The binder covers a patch on an archaeal cupin domain protein where strands carrying leucine, isoleucine and glutamine side chains are bordered by loops with several charged residues. It is a nanobody, and reaches this surface with its three CDR loops and part of its framework. Everything said here about structures and binding comes from computational prediction, not measurement.

Target sequence: MKHFHYSEIDEKKVDAFGSTETTIRVFISEEEAPNFIMRRFEIKPLGQIGVHSHDWEHEIFILNGNVVLINDKGDRELVNSGEFVFIPPNESHGYINEGNETVAFICMIPKKKI

Starting binder sequence: QVKLQESGGGLVQPGGSLRLSCASSVPISSFYIMGWYRQAPGKQRELVAGISIKGTIRYADSVKGRFTISRDDAKNTVFLQMNSLTTEDTAVYYCNATRVGKGRTELYWGQGTQVTVSS

Predicted starting complex, target first:
């Protein structure tokens, strides 16, 4: 069994997709995971993760703050703390923190098989 | 295309003030987020201040209480008022803007303006 406070896991800057003011903590890495990779993201006020898509899904739970999910057409959905999000494979998505609090969320993705 | 042009940099004594301007070639209402980053020699680029189209403002801890970001949509300009400058504020200051356009996130940077704080 593995358990730690999230702050004990190294925080790393996210630069992918032109992301700004965003960090990641990898709790369960691809190397460790039998099936699922577990990560915690933080997006500071006025930070964002750029719009992108990929062939795997996201399962997301919002721990703190309110995040705007945005797609490649500019359609916007506000997601609040305590909500969950499922993003299907190949659906375009990005994240914008337009609030005054740090957005934090857990993100589960499948380990790539084959 | 989208162009961001910084101005207002220069040489100033410690304790002095400068006002930076970032003029946009397109309406700044088209950007969700605009802000100022700075890069000192040998250091990584860091956020100084940001402002959203909704009016949310963020400052780096090192500049809180001394710097003020504002926007003027009629002039297509974002400002950074810098007061109580110290030598540690010496850097190239870059304007930055973000929007979704043409199916992706578009991130724009100005060319930078030098701020030098020296006696």
């Amino acid at each position: 069994m593995k358990h730690f406070h999230y702050s004990e896991i190294d925080e790393k800057k996210v630069d992918a997709f032109g992301s700004t003011e965003t960090t990641i903590r990898v709790f369960i890495s691809e190397e460790e995971a039998p099936n699922f990779i577990m990560r915690r993201f933080e997006i500071k006020p006025l930070g964002q993760i750029g719009v992108h898509s990929h062939d795997w899904e996201h399962e997301i739970f919002i721990l703190n703050g309110n995040v705007v999910l945005i797609n490649d057409k500019g359609d916007r959905e506000l997601v609040n703390s305590g909500e969950f999000v499922f993003i299907p494979p190949n659906e375009s998505h990005g994240y914008i923190n337009e609030g005054n609090e740090t957005v934090a969320f857990i993100c589960m993705i499948p380990k790539k098989k084959i | 295309q989208v162009k961001l042009q910084e101005s207002g940099g220069g040489l100033v004594q410690p304790g002095g003030s400068l006002r930076l301007s970032c003029a946009s070639s397109v309406p700044i209402s088209s950007f969700y987020i605009m802000g100022w980053y700075r890069q000192a020699p040998g250091k990584q680029r860091e956020l100084v201040a940001g402002i959203s189209i909704k009016g949310t403002i963020r400052y780096a801890d090192s500049v809180k209480g001394r710097f003020t970001i504002s926007r003027d949509d009629a002039k297509n300009t974002v400002f950074l008022q810098m007061n109580s400058l110290t030598t540690e504020d010496t850097a190239v200051y870059y304007c930055n803007a973000t929007r979704v356009g043409k199916g992706r996130t578009e991130l724009y940077w100005g060319q930078g303006t030098q701020v030098t704080v020296s006696s």

Residues are numbered sequentially along each chain, not by an antibody scheme. Each mutant is made from, and compared with, the current lead, which at first is the starting binder.

## Mutant 1: Arg104→Ile

Arg104, in the binder's CDR3, only grazes the target's Val51 and Asp72. The Arg104→Ile swap leaves predicted affinity essentially unaltered, and the lead stays. Isoleucine still brushes Val51, and the binder's Val100 now rests against Asp72. Position 104 seems too peripheral for its charge to matter much.

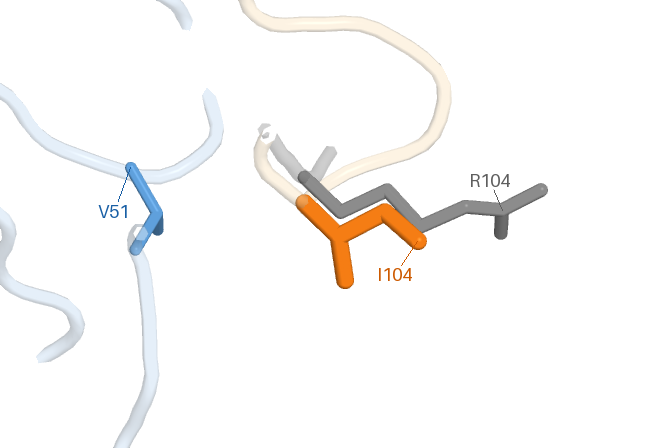
Arg104→Ile beside the target's Val51, with the old side chain gray, the new one orange and target residues blue. In every panel, a dashed line is a polar contact in that particular model; only those that persist from model to model count as bonds in the text.

## Mutant 2: Tyr32→Ser/Ile57→Val/Thr105→Ala

The binder's Tyr32, in CDR1, lies against the target's Ile70 and Ile96, while Ile57, in CDR2, skims Leu46 and Asn100. Thr105, in CDR3, contacts the target's Gly50 and hydrogen-bonds to the Val51 backbone. For this mutant, predicted binding strength shrinks sharply, and no reliable bound structure emerges. Losing an aromatic cover for two isoleucines could be costly, as could losing the threonine hydroxyl, but the effects cannot be separated.

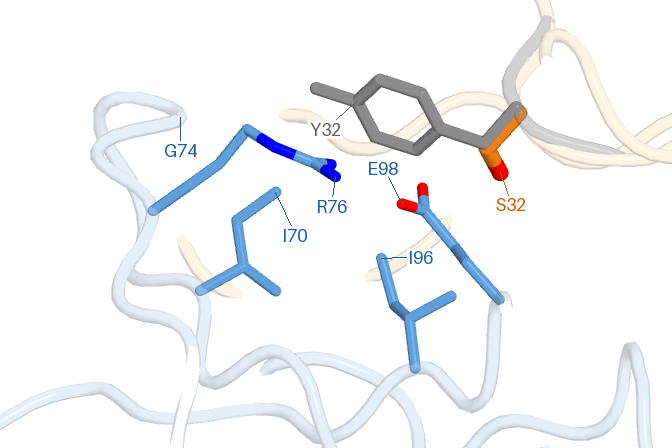
Tyr32→Ser laid onto the earlier design's pose, with the target's Ile70, Arg76 and Ile96.

## Mutant 3: Thr56→Ser

Thr56, in CDR2, touches the target's Leu46 and Glu98 and hydrogen-bonds to the Glu98 backbone. The mutant's modelled grip is no tighter or looser than before, so the lead is unchanged. Serine gives up the packing but keeps the hydrogen bond, suggesting that the threonine methyl group is dispensable.

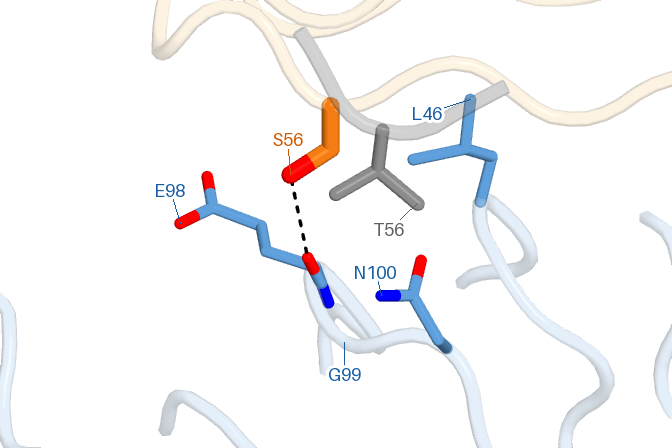
Thr56→Ser near the target's Leu46 and Glu98.

## Mutant 4: Ile33→Gln/Thr56→Ala/Leu107→Phe

The binder's Ile33, in CDR1, meets the target's Leu46, Thr56 bonds to the Glu98 backbone, and Leu107, in CDR3, leans on Thr20. With these swaps, engagement is expected to be severely impaired, and the model finds no convincing placement for the binder. A polar amide beside a leucine, a missing hydroxyl and a bulkier ring are all plausible causes.

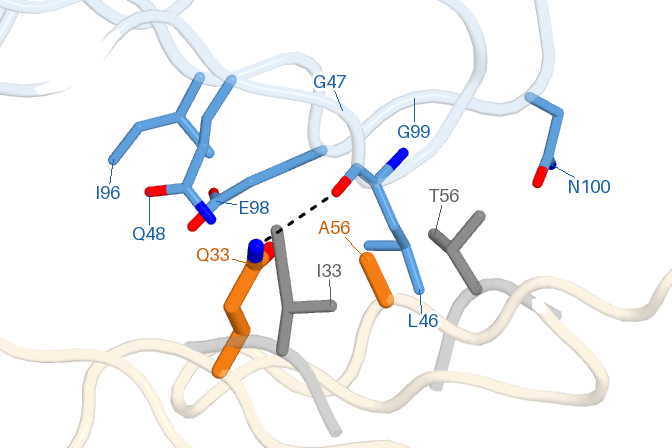
Ile33→Gln and Thr56→Ala with the target's Leu46, Gln48, Ile96 and Glu98.

## Mutant 5: Gly50→Ser/Thr98→Tyr/Arg104→Lys

The binder's Gly50, in CDR2, has only glancing contact with the target's Leu46, as Arg104 has with Val51 and Asp72. Its Thr98, in CDR3, sits against Gln48. Together the swaps greatly decrease predicted affinity and leave the binding mode undefined. Since position 104 tolerates isoleucine, crowding by the larger residues at 50 or 98 is the likelier explanation.

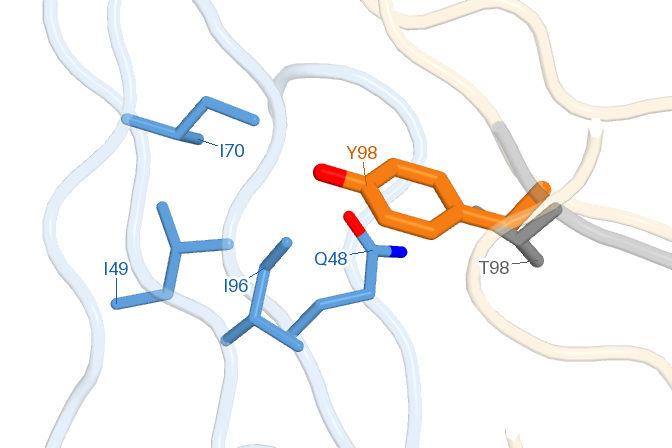
Thr98→Tyr with the target's Gln48, Ile70 and Ile96.

## Mutant 6: Ile33→Ser/Arg58→Asn/Leu107→Asn

Arg58, in CDR2, stretches across the target's Lys44, Pro45 and Leu46 and forms a salt bridge with Glu21. The binder's Ile33 and Leu107 cover Leu46 and Thr20, respectively. Computed binding strength falls steeply, again without a trustworthy complex. Small polar residues probably cannot replace so much packing surface, and asparagine cannot form the salt bridge, though no single swap can be blamed.

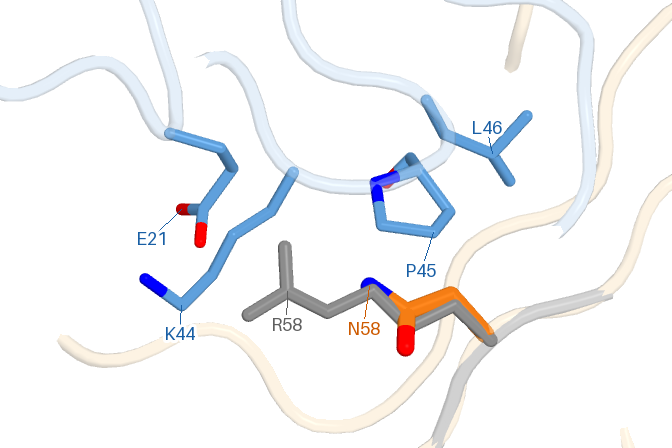
Arg58→Asn laid onto the earlier design's pose, with the target's Glu21, Lys44, Pro45 and Leu46.

## Mutant 7: Thr105→Val

The binder's Thr105 nestles against the target's Gly50 and bonds to the Val51 backbone. The predicted grip of the valine mutant is far looser, and its position on the target is uncertain. Valine has nearly the shape of threonine but a methyl in place of the hydroxyl, which points to the hydrogen bond as an anchor. The alanine in mutant 2 lacks that hydroxyl too.

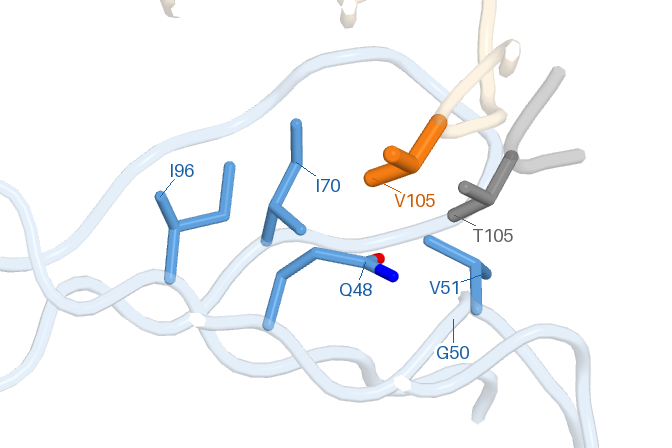
Thr105→Val near the target's Gln48, Gly50 and Val51.

## Mutant 8: Gly103→Phe

Gly103, in CDR3, makes marginal contact with the target's Val51 and Asp72. If the binder takes on phenylalanine here, its modelled engagement is preserved, and the lead stays. The new residue merely skirts Val51, His52 and Asp72, although the binder's Val100 picks up contacts with Val51 and Asp72. The ring apparently finds room but little to bury itself against.

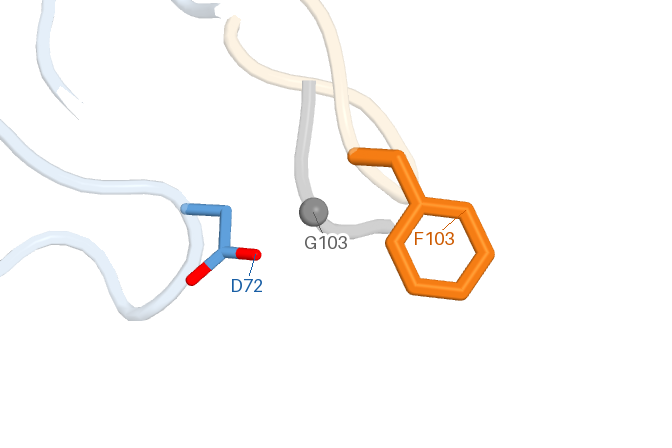
Gly103→Phe near the target's Asp72.

## Mutant 9: Met34→Gln/Thr56→Ser/Gly101→Ala

Neither Met34, in CDR1, nor Gly101, in CDR3, contacts the target consistently, while Thr56 touches Leu46 and bonds to the Glu98 backbone. The combination increases predicted affinity and becomes the current lead. Ser56 keeps the hydrogen bond, and Gln34 and Ala101 stay off the interface. Elsewhere, the binder's framework Tyr37 adds packing against Glu21, and Val100 against Asp72. Thr56→Ser alone is neutral, so the other swaps may act indirectly on loop shape, but the contacts do not settle the cause.

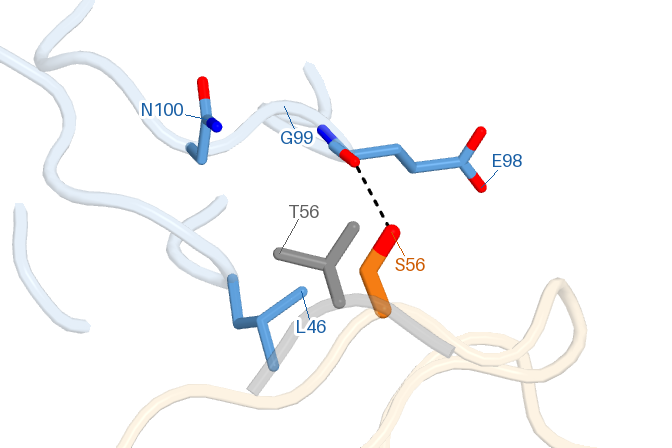
Thr56→Ser with the target's Leu46, Glu98 and Gly99.

## Mutant 10: Val100→Ile

Val100, in CDR3, rests on the target's Ile70 and Asp72. With isoleucine, predicted binding strength grows, and this mutant takes over as the current lead. Ile100 contacts both Val51 and Ile70, so its extra carbon probably fills the space between these hydrophobic side chains more fully.

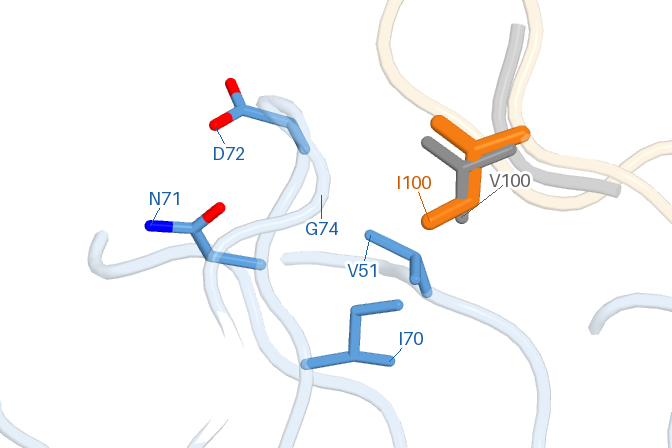
Val100→Ile among the target's Val51, Ile70 and Asp72.

## Mutant 11: Ser52→Ile/Thr98→Ser/Ile100→Pro

In the current lead, Ser52 of CDR2 just reaches the target's Leu46, Thr98 now only brushes Gln48, and Ile100 spans Val51 and Ile70. The mutant's computed grip is much looser. New contacts do form: Ile52 meets Leu46 and Glu98, Ser98 hydrogen-bonds to Gln48, and the binder's Tyr32 bonds to Arg76 and Glu98. However, Pro100 hardly touches Val51 or Ile70, Ile33 loses Leu46 and Gln48, and Tyr37 loses its hydrogen bond to Glu21. The binder seems to shift at the expense of its hydrophobic packing, with proline one suspect among the three swaps.

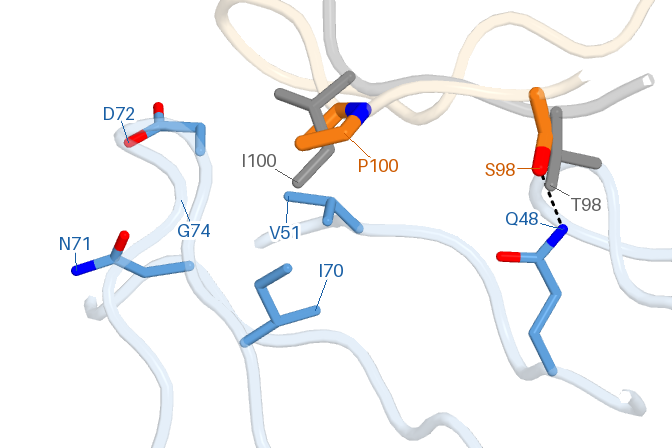
Ile100→Pro and Thr98→Ser with the target's Gln48, Val51 and Ile70.

## Mutant 12: Leu107→Asn

The binder's Leu107 lies over the target's Gly18 and Thr20. With asparagine, engagement is predicted to be badly impaired. Asn107 hydrogen-bonds to the Gly18 backbone, but the leucine packing disappears, as does the hold of the binder's Tyr37 on Glu21. Leucine probably steadies this whole edge of the interface, so the same swap may have contributed to the result for mutant 6.

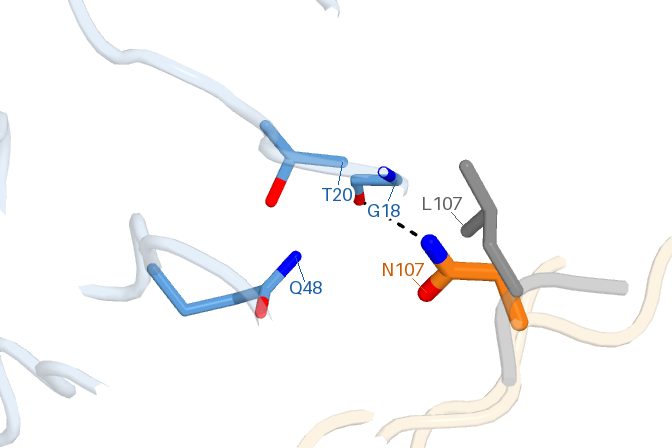
Leu107→Asn with the target's Gly18, Thr20 and Gln48.

## Mutant 13: Ile53→Leu/Lys54→Thr/Ser56→Ile

Within CDR2, Ile53 has no lasting target contact, Lys54 lies near the target's likewise positive Arg76, and Ser56 bonds to the Glu98 backbone. These swaps decrease predicted affinity. Leu53 and Thr54 stay clear of the target, and Ile56 trades the hydrogen bond for contact with Leu46. Losing that bond may outweigh any relief of charge repulsion, although the swap at 56 is not isolated.

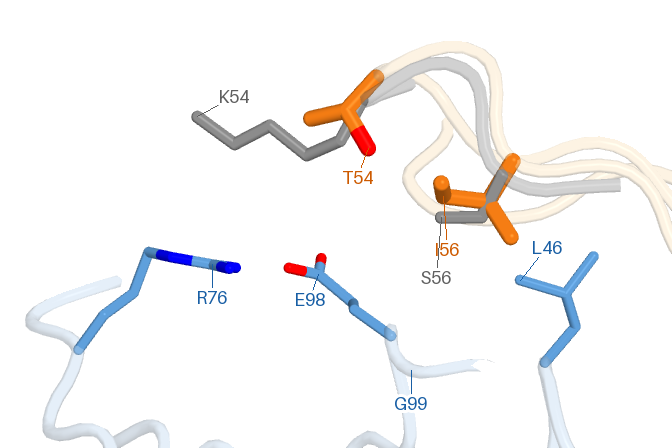
Ser56→Ile and Lys54→Thr with the target's Leu46, Arg76 and Glu98.

## Mutant 14: Thr98→Ala

The binder's Thr98 makes only light contact with the target's Gln48. For the alanine mutant, computed binding strength rises, making it the current lead. Ala98 has no regular target contact, yet the binder's Tyr32 now packs against Gln48, Ile33 reaches Ile96, and Ser52 hydrogen-bonds to Glu98. A smaller side chain may let CDR1 and CDR2 settle closer. Serine is small as well, but its effect in mutant 11 is obscured by two other swaps.

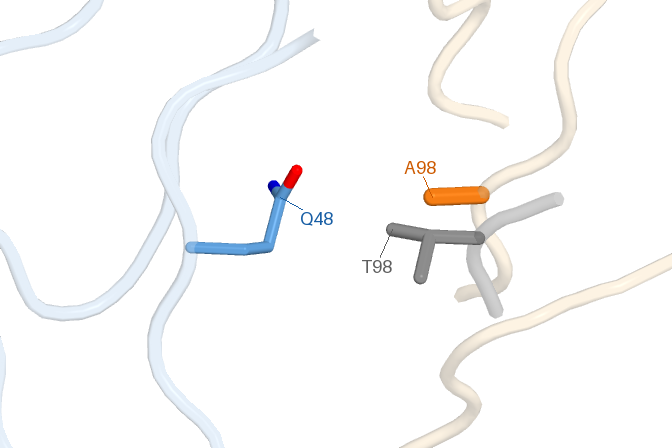
Thr98→Ala beside the target's Gln48.

## Mutant 15: Ser52→Asp

The binder's Ser52 now touches and hydrogen-bonds to the target's Glu98. The aspartate mutant's predicted grip is far looser than the lead's. Asp52 puts one negative charge beside another, and the resulting repulsion probably displaces CDR2. The binder's Lys54 loses Arg76 and Glu98, and Ile33 loses Ile96. New hydrogen bonds from Arg58 to the target's Gly99 backbone and Asn100 do not compensate.

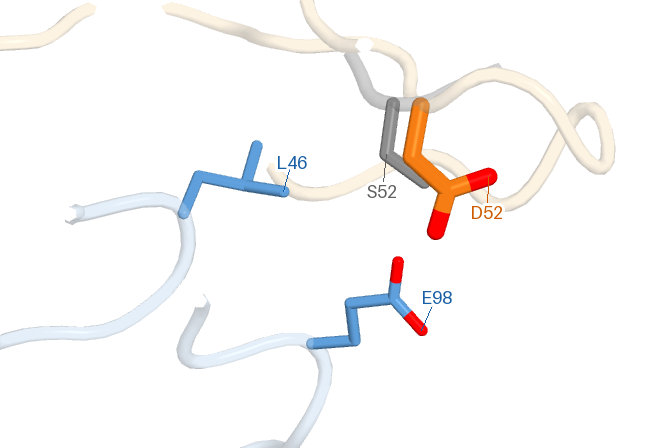
Ser52→Asp near the target's Leu46 and Glu98.

## Mutant 16: Arg104→Ile

In the current lead, the binder's Arg104 grazes only the target's Val51. With isoleucine, modelled engagement is preserved, and the swap is not carried forward. Ile104 makes the same faint contact, again suggesting a position on the fringe of the interface.

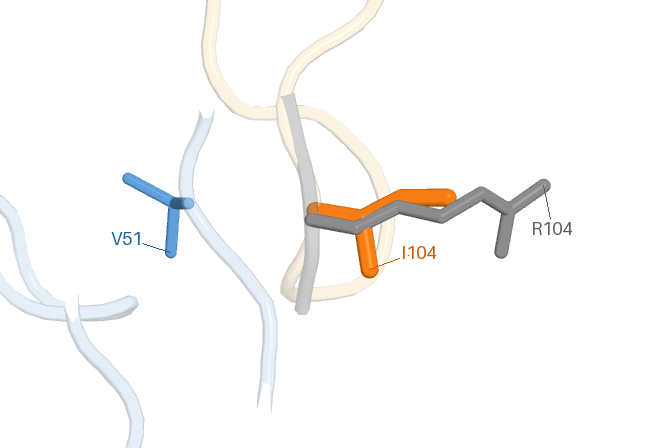
Arg104→Ile beside the target's Val51.

## What the target wants from a binder

The best design is mutant 14, which carries Met34→Gln/Thr56→Ser/Thr98→Ala/Val100→Ile/Gly101→Ala. It is predicted to bind far better than the starting binder, with a confidently modelled interface.

Final binder sequence: QVKLQESGGGLVQPGGSLRLSCASSVPISSFYIQGWYRQAPGKQRELVAGISIKGSIRYADSVKGRFTISRDDAKNTVFLQMNSLTTEDTAVYYCNAARIAKGRTELYWGQGTQVTVSS

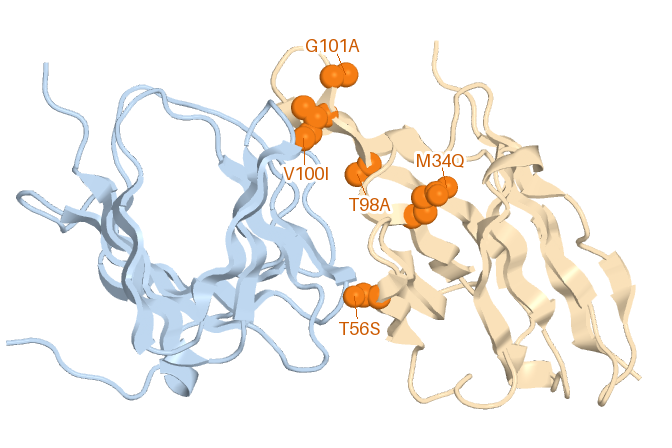
The final complex, with the target pale blue, the binder pale orange and side chains that differ from the start as orange spheres.

The predictions favor nonpolar packing at several binder positions: isoleucine at 100 against the target's Val51 and Ile70, and leucine at 107 over Gly18 and Thr20. Tyr32 and Ile33 together cover the target's Leu46, Gln48 and Ile96, and Arg58 lies along Lys44 to Leu46, bonding to the Pro45 backbone, though none of these three is tested alone. Alanine at 98 appears to give the neighboring residues room.

They also favor well-placed hydroxyl groups: Thr105 for the target's Val51 backbone, Ser52 for Glu98, and probably serine or threonine at 56 for the Glu98 backbone. The untested framework Tyr37 bonds to Glu21. Positions 103 and 104 tolerate the swaps tried alone but gain nothing from them.

The changes to avoid, according to the predictions, are a negative charge at 52, loss of the hydroxyl at 105 and a small polar residue at 107. Bulk at 98 and proline at 100 are suspect, on the weaker evidence of combined swaps.